User: The target is N-acetylmuramoyl-L-alanine amidase.

Target sequence: MSNPSRYAVTLPGVPGTHAPPEVVIVHATGEMTANGPVYADPPGTFRVEIAGETARPLAEPSGPGQHTCLHAVPLP

Starting nanobody, numbered sequentially along the chain: QVQLVESGGGLVQAGGSLRLSCAASGLTLGNYNVAWFRRAPGKEREFVAAILRIIDMTYYADSVKGRFTISRDHAKNTVSLQMNSLRPEDTAVYYCAAARERYVTKIGSASFYDYWGQGTRVTVSA

This is the structural model for those sequences.
């Protein structure tokens, strides 16, 4: 079965507020890591590994301790 | 010439319901992220609800979850806000806002939205 071409990834809102989250549309890059396929926004600056309905950011400046898991909804 | 026009506001007693409608001319709302914001006297605008172009995903402010429902009618080019179990603190001018499709959606930020209606007044009496 083919992987979805796009996902809607939900980012948390501004810390300390009740503001709704932000949604970023990411597209398949064709890259694969040990954790799964990589998706990115059109500029290529927000990149995530997708596993199931979970997105894990590829955090170049944040270093190796990044553990944030984001909700990802597949799109047609 | 883009215009958003809200309707359906009025006076209602606490516990009652109202249905707001946002109609558009000059654009097809089905291609936009659409939100409702409200402004109570003496307060800043606050996010109420949104329906995204992406598969009509919906989002609500915590204060209205379970009571308000946002929906889209593509045939009528409208977005509606069904407001149930109304309380005096829901008293405000309600605004419809629309944002162009972008790869990022800042749902609760008023500055994210490009087009705004003039608002419809909702008064909820005790």
């Amino acid at each position: 079965m083919s992987n979805p071409s796009r996902y809607a990834v939900t980012l948390p809102g501004v810390p300390g507020t009740h503001a709704p989250p932000e949604v970023v549309i990411v597209h398949a890059t064709g890259e694969m890591t040990a954790n799964g396929p990589v998706y990115a926004d059109p500029p290529g600056t927000f990149r995530v590994e997708i596993a199931g309905e979970t997105a894990r950011p590829l955090a170049e400046p944040s270093g190796p301790g990044q553990h944030t898991c984001l909700h990802a909804v597949p799109l047609p | 010439q883009v215009q958003l026009v809200e309707s359906g506001g009025g006076l209602v007693q606490a516990g009652g319901s109202l249905r707001l409608s946002c109609a558009a001319s000059g654009l097809t709302l089905g291609n936009y992220n659409v939100a409702w914001f409200r402004r109570a006297p003496g307060k800043e605008r606050e996010f109420v609800a949104a329906i995204l172009r992406i598969i009509d995903m919906t989002y609500y402010a915590d204060s209205v979850k379970g009571r308000f429902t946002i929906s889209r009618d593509h045939a009528k080019n409208t977005v509606s806000l069904q407001m149930n179990s109304l309380r005096p603190e829901d008293t405000a001018v309600y605004y419809c806002a629309a944002a162009r499709e972008r790869y990022v959606t800042k749902i609760g930020s008023a500055s994210f939205y490009d087009y705004w209606g003039q608002g419809t007044r909702v008064t909820v009496s005790a």

Expert: All structures and changes in binding discussed here are computed by a model, and none is a laboratory measurement.

User: The first variant makes V104W and K106H in the binder's CDR3, where Val104 rests against target Val24 and Lys106 against target Glu22. What happens?

Expert: Predicted binding is reduced, so the starting design remains the parent sequence. The model cannot place this variant reliably, which leaves its contacts unknown. Tryptophan may be too bulky, or the mostly neutral histidine may suit the acidic Glu22 less than lysine does.

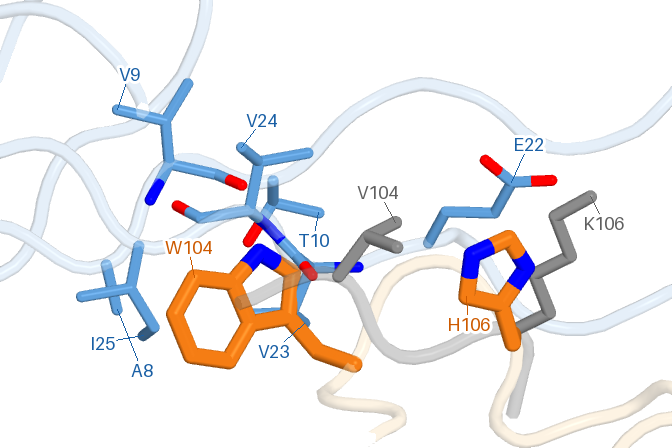
V104W and K106H overlaid on the parent's pose near target Glu22 and Val24, with old side chains gray, new ones orange and target residues blue. Each close-up shows one of several predicted models, with close polar atoms joined by dashes; the text counts only contacts that most of the models share.

User: What about I55V, Y59L and T105L? In CDR2, Ile55 touches target Leu75, and Tyr59 touches target Pro21 and Val23. In CDR3, the backbone of Thr105 hydrogen bonds to that of Val23.

Expert: The modelled interaction gets weaker, and no dependable structure emerges. Both CDR2 mutations shrink side chains that cover nonpolar target surface, a plausible cost, though their effect cannot be separated from that of Leu105.

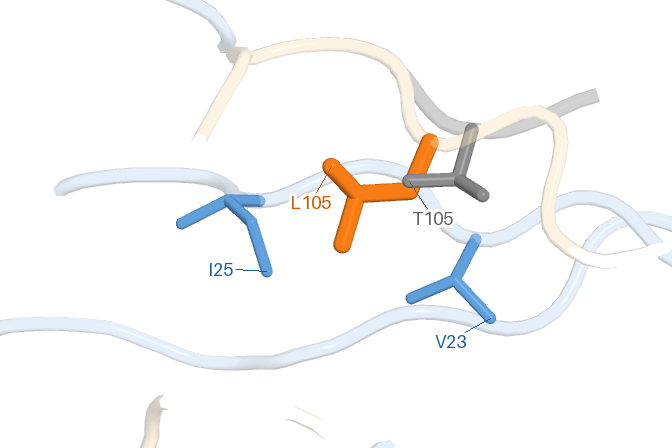
The binder's T105L beside target Val23 and Ile25.

User: Next is Y59N with Y103F. Binder Tyr59 lies on target Pro21 and Val23, while Tyr103 makes a backbone hydrogen bond to target Ile25 and leans on the target loop of Asp41, Pro42 and Pro43.

Expert: This pair is computed to be unfavorable. The binding geometry is uncertain, but small, polar asparagine seems a poor substitute for a ring on a hydrophobic patch. Losing the hydroxyl at 103 could also matter.

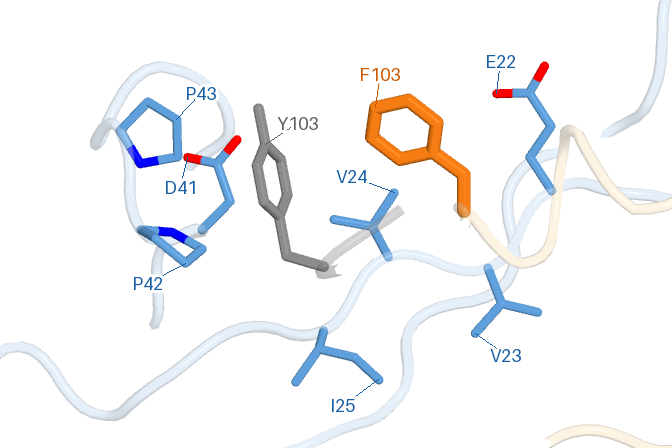
Y103F superimposed on the parent's pose, with target Ile25, Asp41, Pro42 and Pro43.

User: And if the same tyrosines get the opposite replacements, Y59F and Y103N?

Expert: By the model, that variant is also less likely to bind, and its placement is unresolved. Phenylalanine preserves the ring at 59, so suspicion falls on Asn103, which offers the target's prolines much less surface.

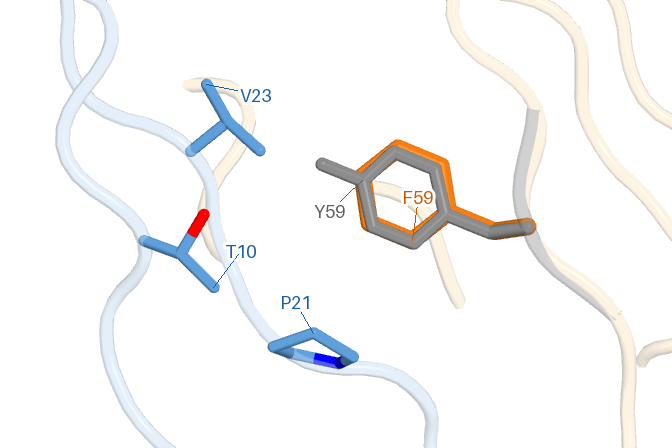
Y59F laid onto the parent's pose near target Pro21 and Val23.

User: How do I55G, T105I and I107P fare? Binder Ile55 contacts target Leu75, Thr105 pairs with the backbone of target Val23, and Ile107 sits against target Pro20.

Expert: They are predicted to be damaging together. With no trustworthy complex to inspect, the reasons are conjecture: glycine removes a hydrophobic side chain, and proline restricts the backbone near the stretch that pairs with the target. The individual effect of Ile105 is hidden.

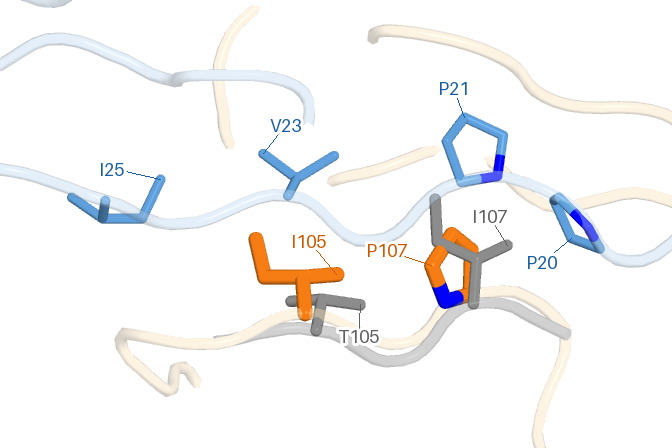
T105I and I107P with target Pro20, Pro21, Val23 and Ile25.

User: How about V104R, K106R and I107M? The binder's Val104, Lys106 and Ile107 touch target Val24, Glu22 and Pro20, respectively.

Expert: Predicted binding is greatly improved, and this becomes the parent sequence. Arg104 still lies against Val24 and adds a salt bridge to Glu22. Arg106 both touches Glu22 and forms a salt bridge with it, while Met107 keeps the Pro20 contact. Arginine probably suits this spot because its long stem can cover nonpolar surface while its charged tip reaches the carboxylate. The gain, however, belongs to the three mutations as a group.

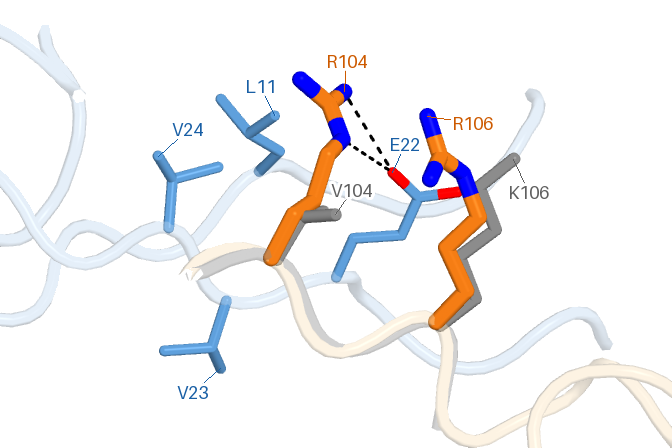
V104R and K106R beside target Glu22, Val23 and Val24.

User: From that parent, what do Y103M and R106K do? Binder Tyr103 meets target Ile25 and the Asp41 to Pro43 loop, and Arg106 pairs with target Glu22.

Expert: The modelled interaction gets much weaker, with no clear binding arrangement. Methionine lacks tyrosine's flat ring, and lysine keeps the charge without arginine's broad hydrogen bonding group. Either loss could be responsible.

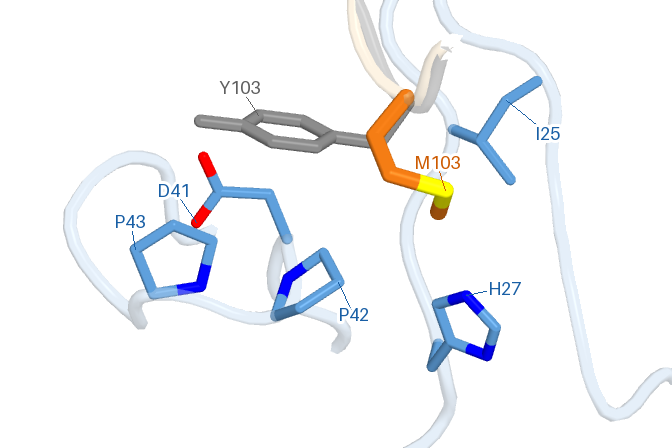
Y103M near target Ile25, Asp41, Pro42 and Pro43.

User: Another variant combines Y103I, R104K and R106D, replacing that same tyrosine and both binder arginines that bridge to target Glu22.

Expert: It is computed to be strongly unfavorable. The new contacts cannot be read, but Asp106 would bring a negative charge close to Glu22, where repulsion is likely. The other mutations may add to the cost.

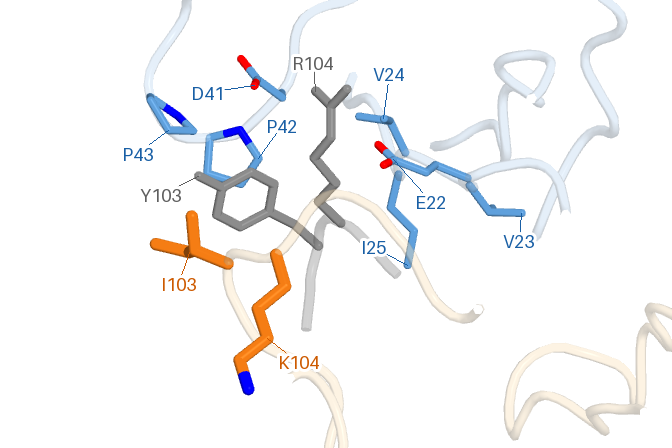
Y103I and R104K overlaid on the parent's pose, with target Glu22 to Ile25 and Asp41 to Pro43.

User: What of I54F with R104V? Binder Ile54 nestles against target Ile25 and Leu75, and Arg104 engages target Glu22 and Val24.

Expert: Predicted binding falls sharply, and the model settles on no convincing complex. Returning to valine necessarily gives up the salt bridge from 104, and phenylalanine may also crowd the space that Ile54 fills.

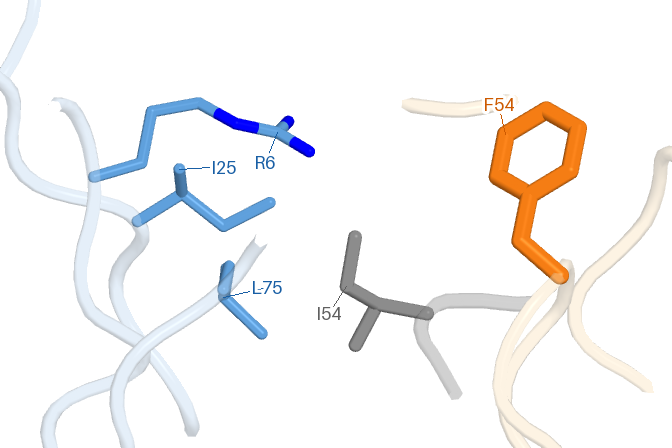
I54F placed on the parent's pose among target Arg6, Ile25 and Leu75.

User: Suppose the mutations are R104W and M107W, where binder Arg104 meets target Glu22 and Val24, and Met107 meets target Pro20.

Expert: The model rates this variant far less likely to bind and leaves its position in doubt. Tryptophan cannot replace the charge pairing, and such large, rigid rings may fit poorly where flexible chains lie in the parent.

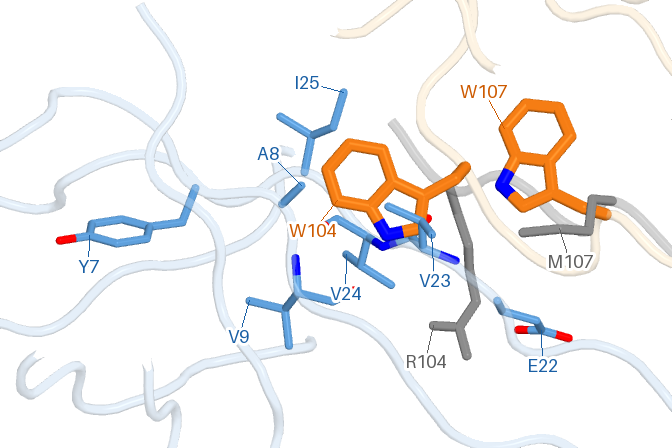
R104W and M107W superimposed on the parent's pose near target Glu22, Val23 and Val24.

User: And I54S with R102W? Binder Ile54 contacts target Ile25 and Leu75, whereas Arg102 only grazes Ile25.

Expert: The combination is predicted to be very damaging. No reliable structure shows why, though serine would leave a hydrophobic patch poorly covered. Trp102 might also alter the shape of CDR3, despite the marginal contact at that position.

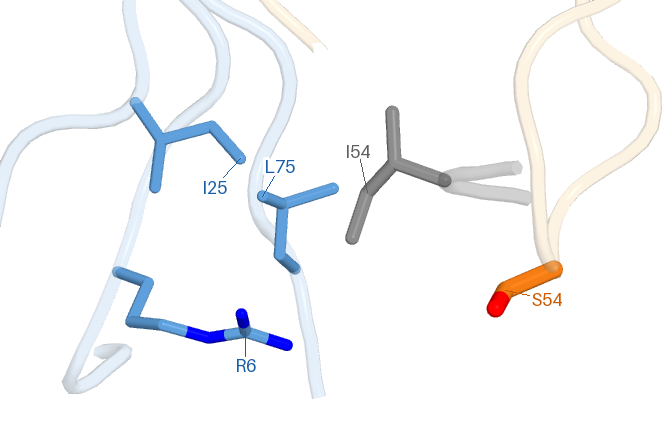
I54S laid onto the parent's pose, with target Arg6, Ile25 and Leu75.

User: What happens with R104S and R106K? Both binder arginines pair with target Glu22, and Arg104 also covers target Val24.

Expert: Predicted binding is greatly reduced, and the contacts are uncertain. Serine is short and uncharged, and a lysine at 106 apparently cannot compensate. Since Met107 is still present, this supports a major role for one or both arginines.

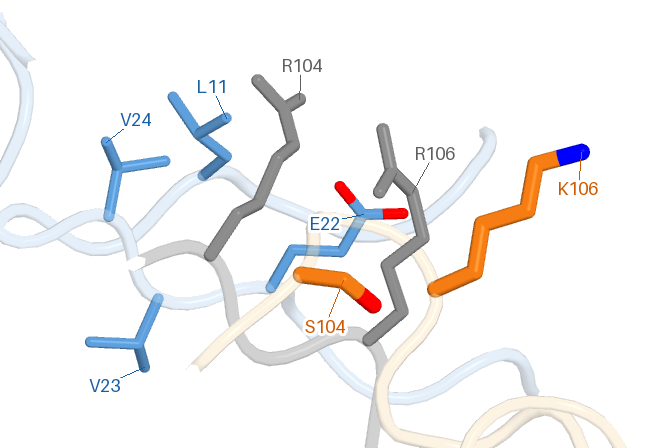
R104S and R106K on the parent's pose beside target Glu22 and Val24.

User: What if R104S comes with M107S instead? That changes the binder residues on target Glu22, Val24 and Pro20 while keeping Arg106.

Expert: Again the modelled interaction gets far weaker, without a well-defined complex. Arg106 is not enough in this setting, probably because the serines give up both a salt bridge and nonpolar packing.

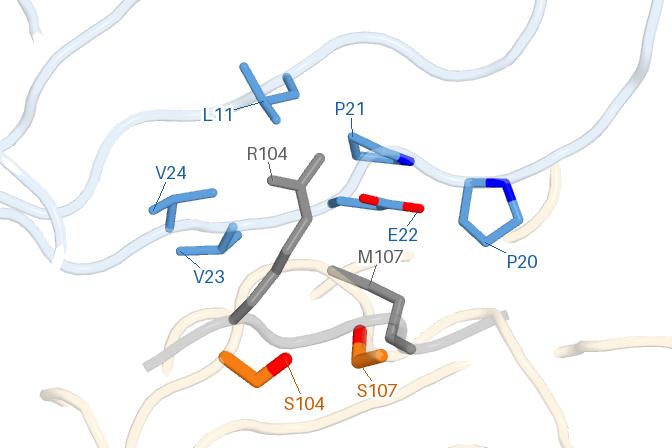
R104S and M107S overlaid on the parent's pose near target Pro20, Glu22 and Val24.

User: Next come T105I and F112Y. Binder Thr105 has its backbone hydrogen bond to target Val23, and Phe112, also in CDR3, makes no consistent contact with the target.

Expert: These are predicted to be advantageous, and both enter the parent sequence. Ile105 keeps the hydrogen bond and now also presses against Val23. Isoleucine is beta-branched like threonine, which suits an extended strand, and its greater hydrophobicity probably makes it a better neighbor for valine. Tyr112 has no lasting target contact, so 105 is the likelier source of the gain.

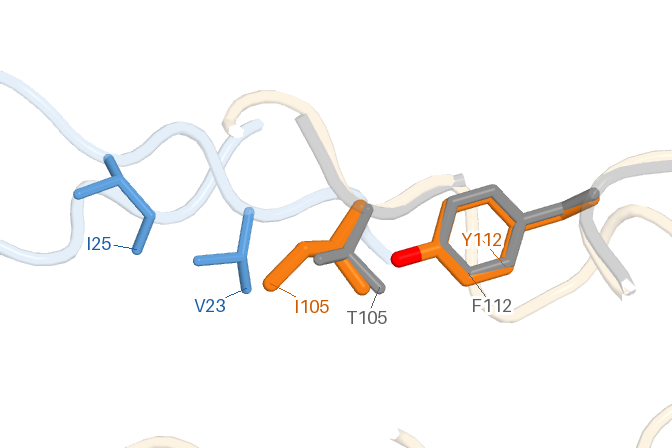
T105I and F112Y, shown with target Val23 and Ile25.

User: What about Y59F with Y112F? Binder Tyr59 rests on target Pro21 and Val23, and Tyr112 has no regular partner on the target.

Expert: The modelled interaction gets stronger, making this the parent sequence, with 112 back to its starting residue. Phe59 retains the Pro21 and Val23 contacts, and elsewhere binder Met107 now touches target Glu22 too. A ring without a hydroxyl may better match this nonpolar patch, although the contacts do not clearly explain the gain or exclude a role for 112. The result also fits Y103N being the liability when it accompanies Y59F.

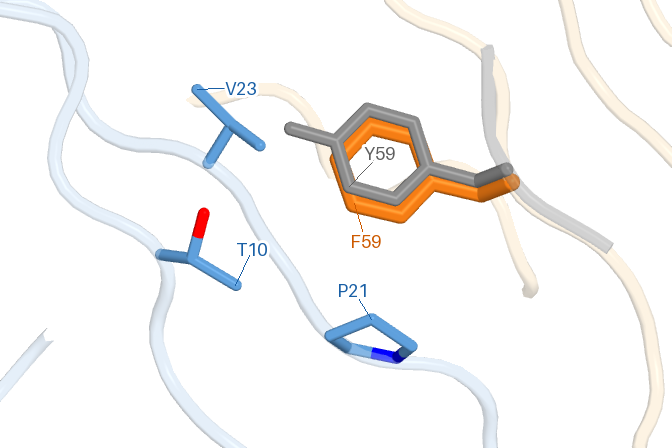
Y59F beside target Thr10, Pro21 and Val23.

User: How do I55L and M107P compare with that parent? Binder Ile55 touches target Leu75, and Met107 touches target Pro20 and Glu22.

Expert: Predicted binding is reduced, so neither is kept. Leu55 reaches target Val73 as well as Leu75, but Pro107 loses Pro20 and only brushes target Pro21 and Glu22. The lost packing at 107, perhaps along with proline's rigidity, seems to outweigh anything gained at 55.

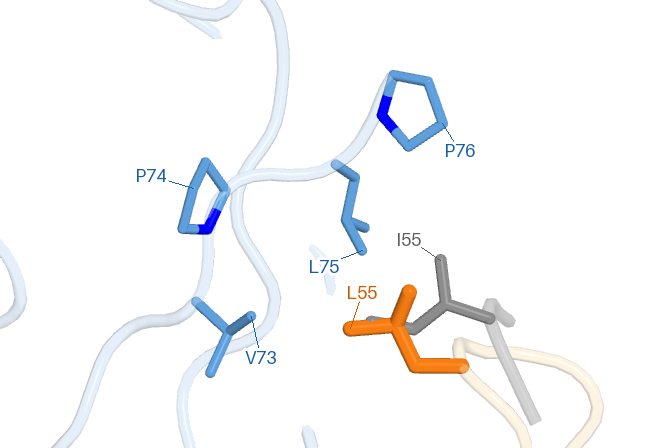
I55L with target Val73, Pro74, Leu75 and Pro76.

User: Which design ranks highest overall?

Expert: It is the one carrying Y59F, V104R, T105I, K106R and I107M. Its predicted binding is far better than that of the starting nanobody, and the model is confident about its interface.

Final sequence: QVQLVESGGGLVQAGGSLRLSCAASGLTLGNYNVAWFRRAPGKEREFVAAILRIIDMTFYADSVKGRFTISRDHAKNTVSLQMNSLRPEDTAVYYCAAARERYRIRMGSASFYDYWGQGTRVTVSA

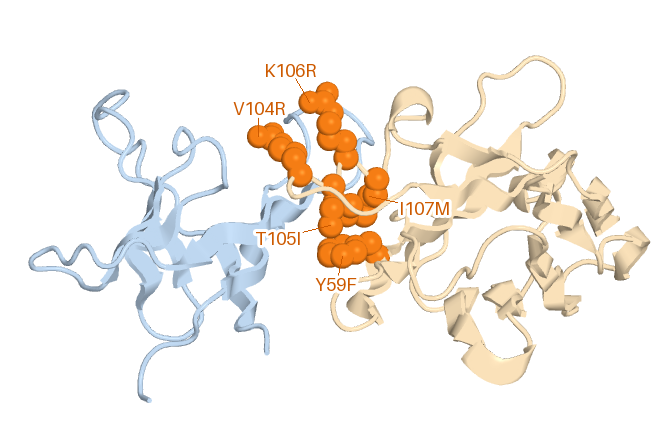
The whole final complex, with the target pale blue, the binder pale orange and the side chains that differ from the start as orange spheres.

User: So what does this target want from a binder?

Expert: The predictions favor a CDR3 that runs along the target strand from Glu22 to Ile25, with backbone hydrogen bonds from binder 103 to Ile25 and from binder 105 to Val23. Along that stretch they favor tyrosine at 103 against the target's Asp41 to Pro43 loop, and a branched hydrophobic residue at 105. Arginines at 104 and 106 face Glu22: in the final model Arg104 forms the salt bridge and covers target Val24, while Arg106 simply lies against the glutamate. A flexible nonpolar residue at 107 spans target Pro20 and Glu22.

Around this strand, the favored binder surface is hydrophobic. Framework Phe47 meets target Pro20, Leu52 meets target Val23, and an aromatic ring at 59 covers target Pro21 and Val23. Binder Ile54 and Ile55 share target Leu75, with Ile54 also reaching Ile25.

Because the mutations come in groups, the warnings are inferences. The predictions argue against replacing Arg104, putting an acid at 106, placing proline at 107, removing the rings at 59 and 103, or exchanging the CDR2 isoleucines for much smaller or bulkier residues.